# A minibinder against the Arsenophonus transcriptional regulator Cro

The target was the DNA-binding transcriptional regulator Cro from Arsenophonus.

Target sequence: MYKSYVIKYFNSAAALARTLNINRASISTWNEIIPEKRALQIERITAGALTYDPALYIKSPFTQNKSSKTEYCNKETNIGLAKCENF

Starting binder: SPLSPAAEAEYDRNEREMDRLMRRLRRLVEASERGEPVDLAALVRNTRRFLERMEPFDDNPEVARAMRRSIRNGDYARLIRILRRIVDSYPNQ

In silico complex, binder last:
Amino acid sequence: MYKSYVIKYFNSAAALARTLNINRASISTWNEIIPEKRALQIERITAGALTYDPALYIKSPFTQNKSSKTEYCNKETNIGLAKCENF
Amino acid sequence: SPLSPAAEAEYDRNEREMDRLMRRLRRLVEASERGEPVDLAALVRNTRRFLERMEPFDDNPEVARAMRRSIRNGDYARLIRILRRIVDSYPNQ
């Protein structure tokens, strides 16, 4: 489930946060692919208008970091090495 | 979901406190970016308050862990980098 689509459906991050009963700051820590448990919750809240897609949450040791925003710290832009990858 | 009026008021209060906290953290990050002295005691205090308010709703505990580790190790340059991304991503709405 994509963060931009969910925010658009709820009209704002503030409305989304209120609906989920979380703070807006929690949303600022999300990747474009939102946390799996929130995708499941949003599917239930929207009665399937937004759908959980399990293909976005593939559990492979090599693809698990794909949902990590910091995996792109490559050799040439490698600032703060392994640290950068942890956010 | 329908909250009671008391629960709704508590939610709104917590969001206003978070907004104030984010403004304080932003000022500290911006001072660091300008090469100005950073009040490290205020940086640590406000970061701990942020982590406390986030804890009940924290969907990304690895960020919180990195921030706590940075404080523990006195790695304030790393802490400021993490905080910059959080404050820059903080939704206005």

Every structure and binding outcome described here was computed rather than measured.

## The binder's first helix and central loop

Trial 1 combined Y11->R, D59->E and R78->L, and ranked lower than the reference (the best design so far, here the starting binder). In helix 1, Y11 had lain against target R18 and N21 and hydrogen-bonded to the nearby backbone, whereas arginine found no lasting partner. In the central loop, between helices 2 and 3, E59 kept aspartate's hydrogen bond to target W30 and salt bridge to R38 but lost P35. Position 78 stayed clear of the target. The binder shifted, breaking the salt bridges from its D12 and E15 to target R18 and R24. No single change could be blamed.

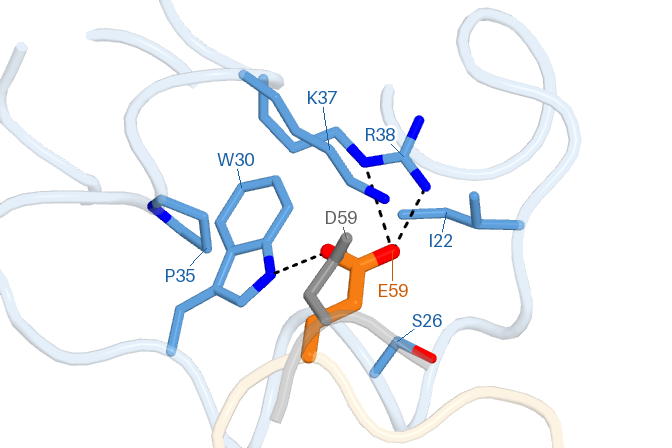
D59->E near target W30, P35 and R38, with the old side chain in gray, the new one in orange and target residues in blue. These views use one predicted model apiece and draw its polar contacts as dashes; some don't hold up in repeat predictions, and the text doesn't count them.

Trial 2 made D12->N, E15->D and D59->N, and computed binding went down. The neutral amides at 12 and 59 gave up the salt bridges to target R18 and R38, and N59 only grazed P35. The shorter D15 still paired with target R24 but lost its backbone and N23 contacts, and the binder moved. Removing negative charge opposite arginines was a plausible cause.

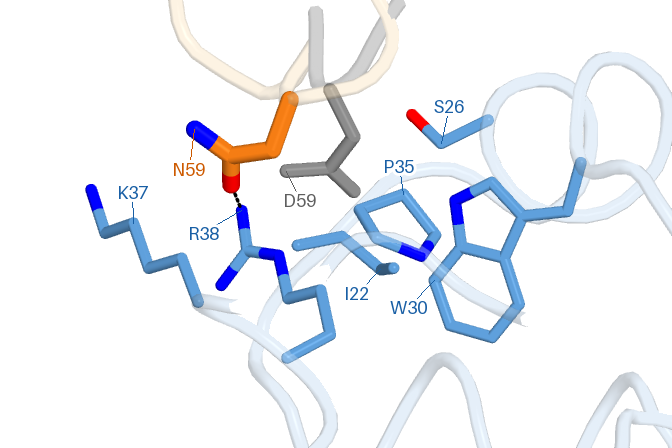
D59->N beside target W30, P35 and R38.

## The fourth helix and the chain ends

In trial 3, R78->Q and I82->Y left the ranking essentially unchanged. Neither residue at 78 engaged the target. I82 had rested against target F87 and the larger tyrosine did not, which suggested that this hydrophobic contact mattered little.

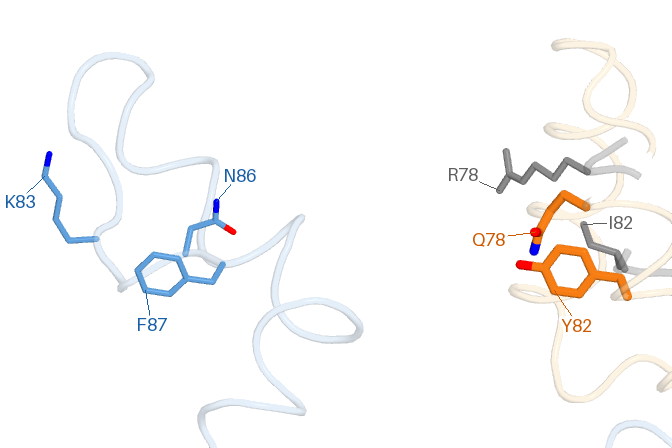
I82->Y and R78->Q near target K83, N86 and F87.

Q93->N, in trial 4, also came out level in the prediction. The binder's last residue had bonded backbone to backbone with target A13 and A14, and asparagine kept the A13 bond. Such bonds need no particular side chain, which may explain the tolerance.

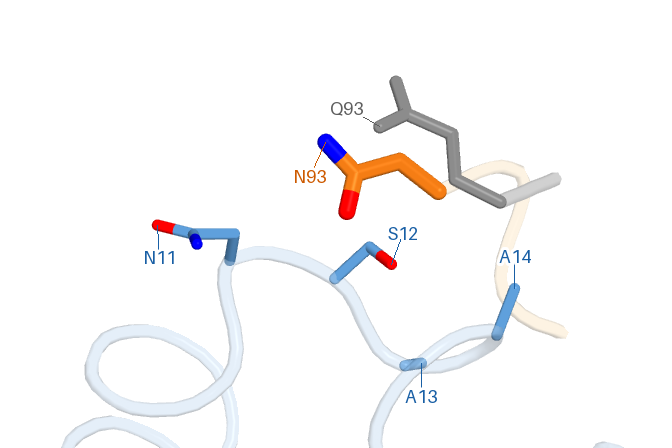
Q93->N next to target A13 and A14.

Trial 5 paired S1->P with R85->K and gave a predicted loss. Position 1 made no stable contact in either form. R85 had only brushed target F87, and lysine lost even that, but so small a difference did not explain the result.

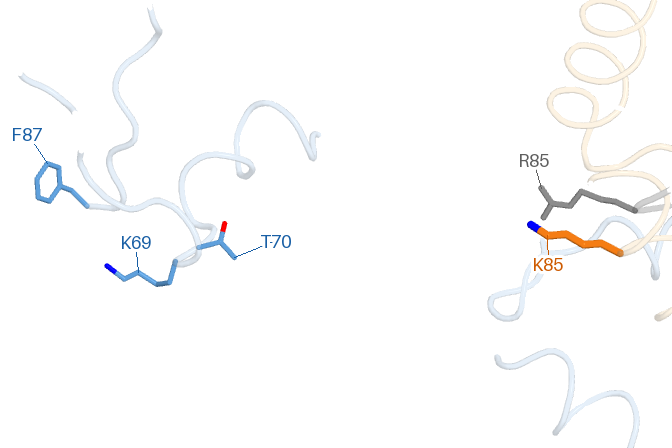
R85->K with target K69, T70 and F87.

## Around target R38, R24 and R18

With D59->Y alone, in trial 6, predicted affinity fell. Tyrosine leaned against target S26 and abandoned the contacts with W30, P35 and R38. The binder repositioned so that its neighboring D58 paired with R38 instead, yet this did not make up the loss. The site appeared to suit a small acidic residue at 59, which can both accept a hydrogen bond from tryptophan and pair with arginine.

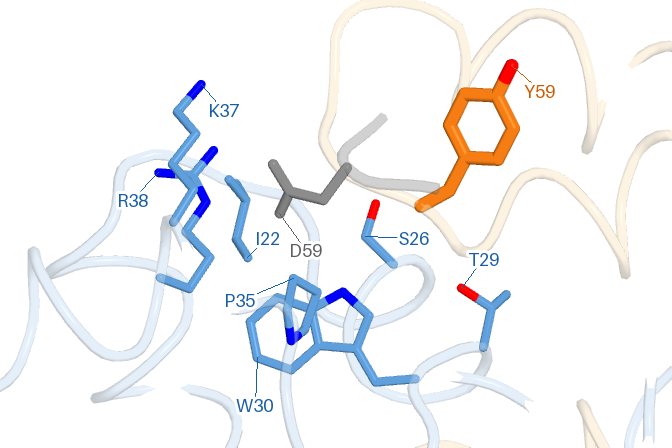
D59->Y among target S26, W30, P35 and R38.

Trial 7 introduced E15->L, F57->L and D59->H, and came out far behind in the prediction. The binder could not be placed reliably, so no new contacts could be read. The changes removed the acids facing target R24 and R38, along with the ring that had covered N21, I22 and N23. Disturbing these sites together was probably too much, although their shares were unknown.

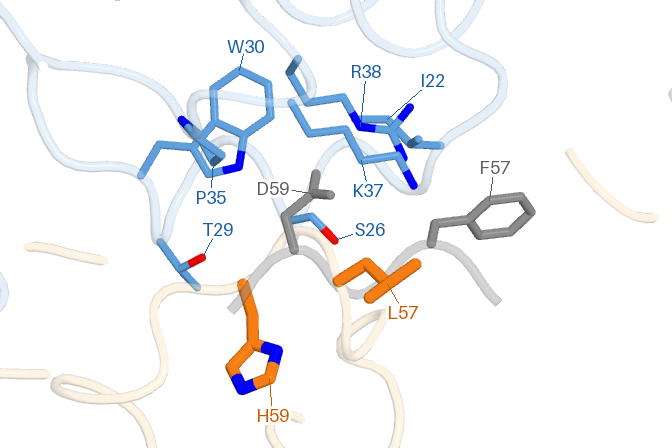
D59->H and F57->L with target I22, S26, W30 and R38.

Y11->L, M18->H and I82->M, in trial 8, produced a large predicted loss. Again the binder's position was too uncertain to interpret. Leucine lacks the hydroxyl with which Y11 could bond to the target backbone, and histidine put a polar ring where binder M18 had met the small, nonpolar target A25. Position 82 had already tolerated tyrosine, so the helix 1 changes were the likelier cause, though none was isolated.

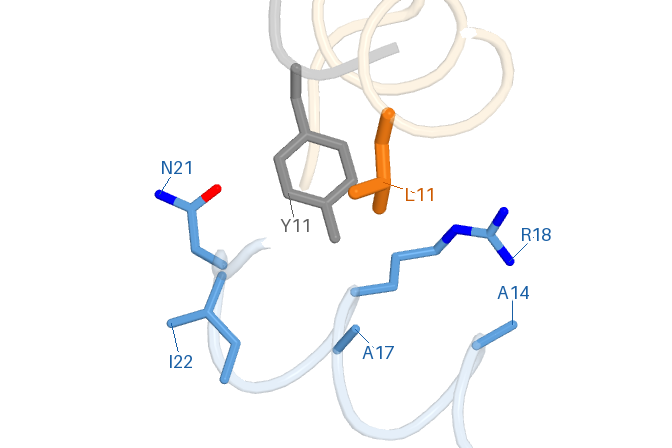
Y11->L near target A17, R18, N21 and I22.

## Helices 2 to 4 and the surface around target S26 and T29

Trial 9 tested R78->N and left computed binding about where it was. Neither side chain held a contact with the target, consistent with trial 3. The reference was still the starting binder.

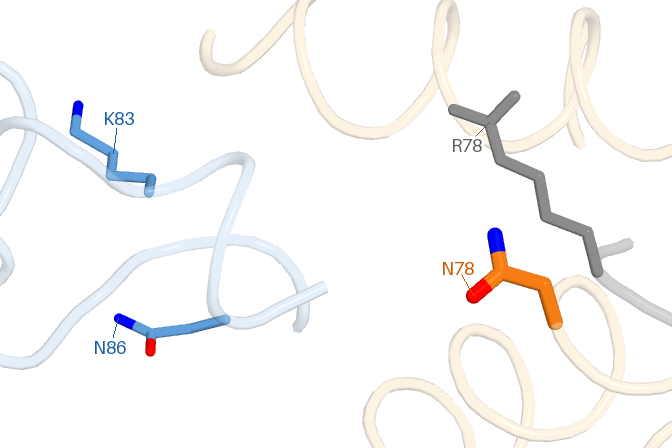
R78->N near target K83 and N86.

Trial 10 brought together F57->Y, A64->F and D88->R for a predicted gain, and became the reference. Y57 kept an aromatic ring against target I22 and N23, extended its contact to S26 and added a hydrogen bond to the N23 backbone. Its own backbone now bonded to target K37. F64 reached target T29, which alanine had not, and binder F50 also settled against T29. Position 88 stayed out of contact. The added hydroxyl and fuller burial of the threonine were both plausible contributors, but the changes were not tested separately.

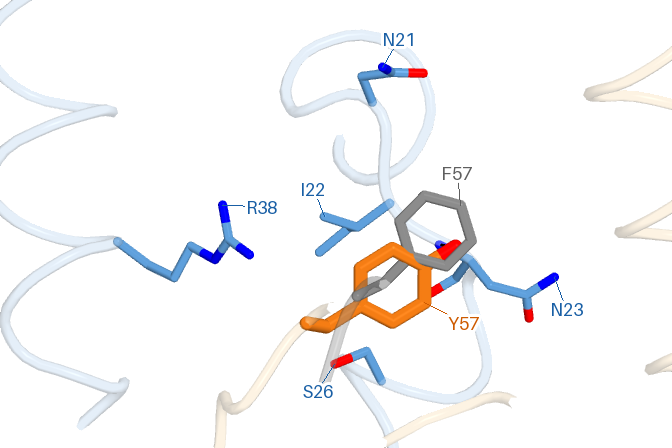
F57->Y against target I22, N23 and S26.

In trial 11, F50->V with R85->M came out behind the new reference in the prediction. Valine did not reach target T29 as phenylalanine had. In that reference, R85 hydrogen-bonded to target N31 and the W30 backbone and touched F87; methionine, which lacks arginine's donor groups, kept none of this. The bond from binder Y57 to the target N23 backbone also disappeared. Either change could have been responsible.

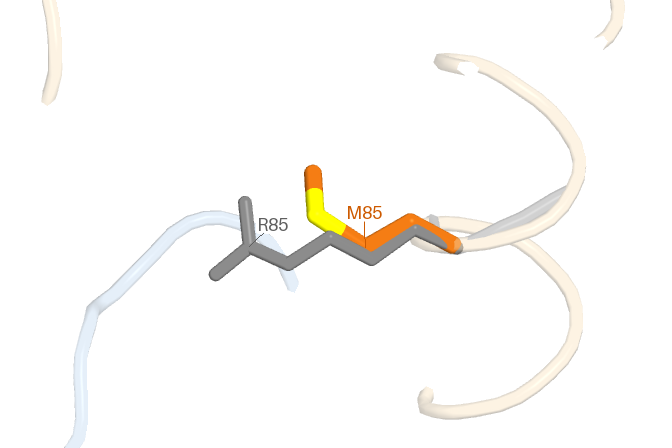
R85->M, with the old binder laid onto the new pose and no target residue close enough to be drawn.

Trial 12 made the single change M54->L, and predicted affinity rose, so leucine was carried forward. Both residues sat against target A25 and S26, so the contacts did not account for the gain. Leucine is branched and less flexible than methionine, and may have fitted these small side chains at a lower cost in ordering.

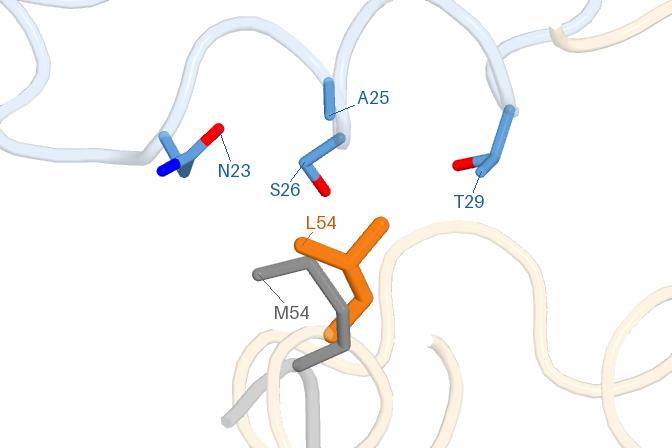
M54->L facing target A25 and S26.

L40->D and V63->L, in trial 13, ranked higher, and both entered the reference. Position 40 lay outside the interface before and after. V63 had touched target Y72, whereas the longer leucine joined binder F50 and F64 around target T29. A more complete hydrophobic enclosure of that threonine was a reasonable explanation, although D40 might have helped indirectly.

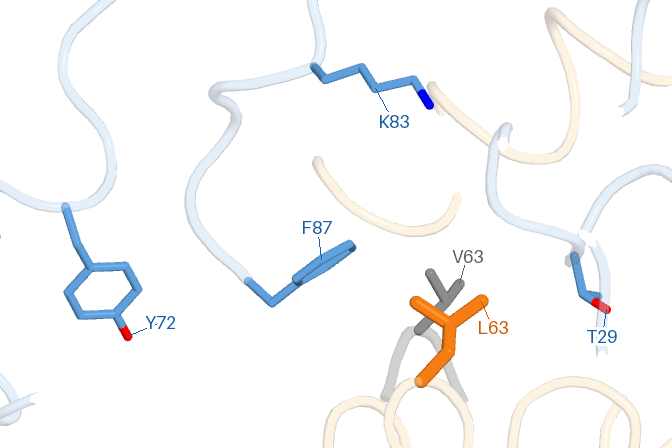
V63->L with target T29, Y72 and F87.

## The edge at target A13, R18 and R24

Trial 14 combined Y11->S and P91->E, with no clear change in computed binding, and was not carried forward. Serine lost tyrosine's contacts with target R18, N21 and I22, and glutamate lost proline's with A13 and R24. The binder shifted and the salt bridges from its D12 and E15 broke, while its N60, S89 and Y90 formed new hydrogen bonds to target N31, K3 and R24. These may have compensated. Y11 was thus dispensable in this setting, which cautioned against blaming its removal alone in trials 1 and 8.

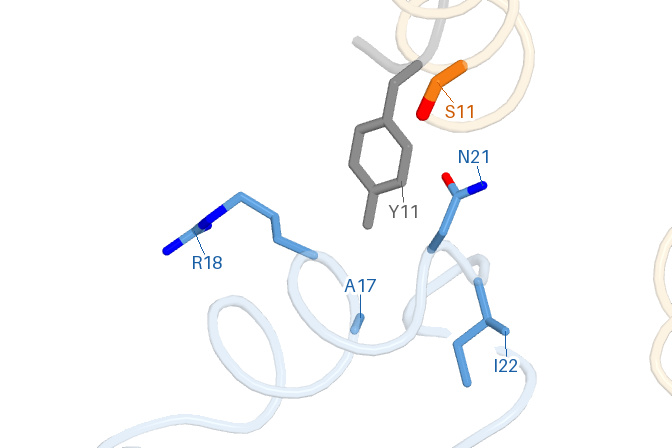
Y11->S beside target R18, N21 and I22.

Q93->M, in trial 15, ranked about the same and was set aside. By then Q93 only skimmed target A14 and R24, and methionine merely grazed R24. As in trial 4, the terminal side chain seemed to matter little.

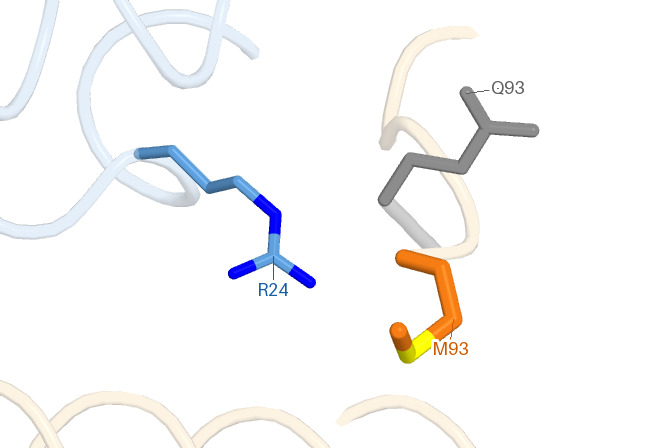
Q93->M near target R24.

Trial 16 made E8->Y, and predicted affinity held steady, leaving the reference in place. Glutamate had formed a salt bridge with target R18, and tyrosine made no persistent contact. Binder D12 also paired with R18 in the reference, which may have made E8 redundant.

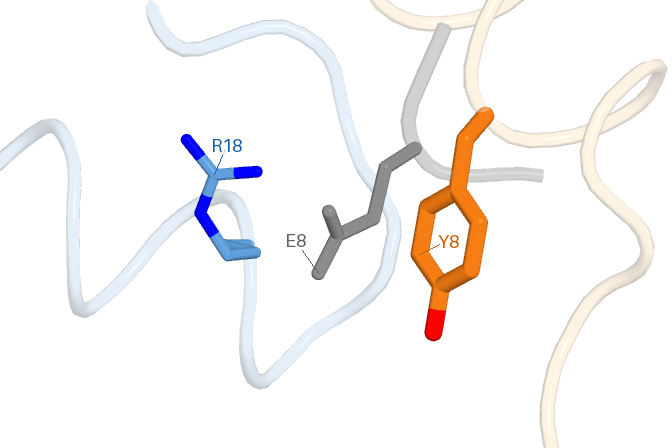
E8->Y next to target R18.

## The interface as a whole

The best design was that of trial 13, carrying L40->D, M54->L, F57->Y, V63->L, A64->F and D88->R. It ranked far higher than the starting binder, and its interface was predicted with confidence.

Final binder: SPLSPAAEAEYDRNEREMDRLMRRLRRLVEASERGEPVDDAALVRNTRRFLERLEPYDDNPELFRAMRRSIRNGDYARLIRILRRIVRSYPNQ

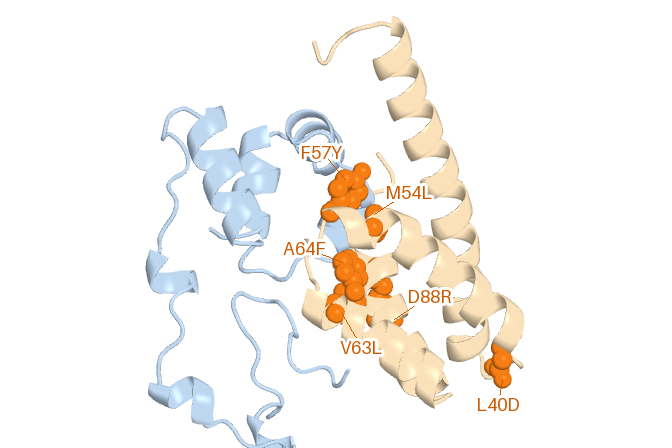
The whole final complex, with the target in pale blue, the binder in pale orange and side chains that differ from the start as orange spheres.

The predictions favored a hydrophobic center flanked by acidic residues. In the center, binder L54 covered target A25 and S26, and leucine's advantage over methionine was the only gain traced to a single change. Large nonpolar residues at binder 50, 63 and 64 surrounded target T29, while Y57 offered both a ring and a hydrogen bond at target I22 and N23. These preferences came from combined changes and were less certain individually.

Among the acids, the predictions most clearly favored aspartate at binder 59, facing target W30, K37 and R38. Every design that replaced it ranked lower, even with glutamate, although only tyrosine was tested alone. Binder E15 and D19 complemented target R24, and D12 complemented R18, though the bridges from D12 and E15 were lost without penalty in one shifted pose. Arginine at binder 85, near target N31, was also worth keeping, since both designs that replaced it ranked lower, each with a second change.

Binder positions 8, 78 and 93 tolerated substitution, as did 11, 82 and 91 in some combinations. The predictions argued against neutral or bulky residues at 59, against altering several contact sites at once in ways that remove their charges or rings, and, more tentatively, against shrinking the side chains around target T29.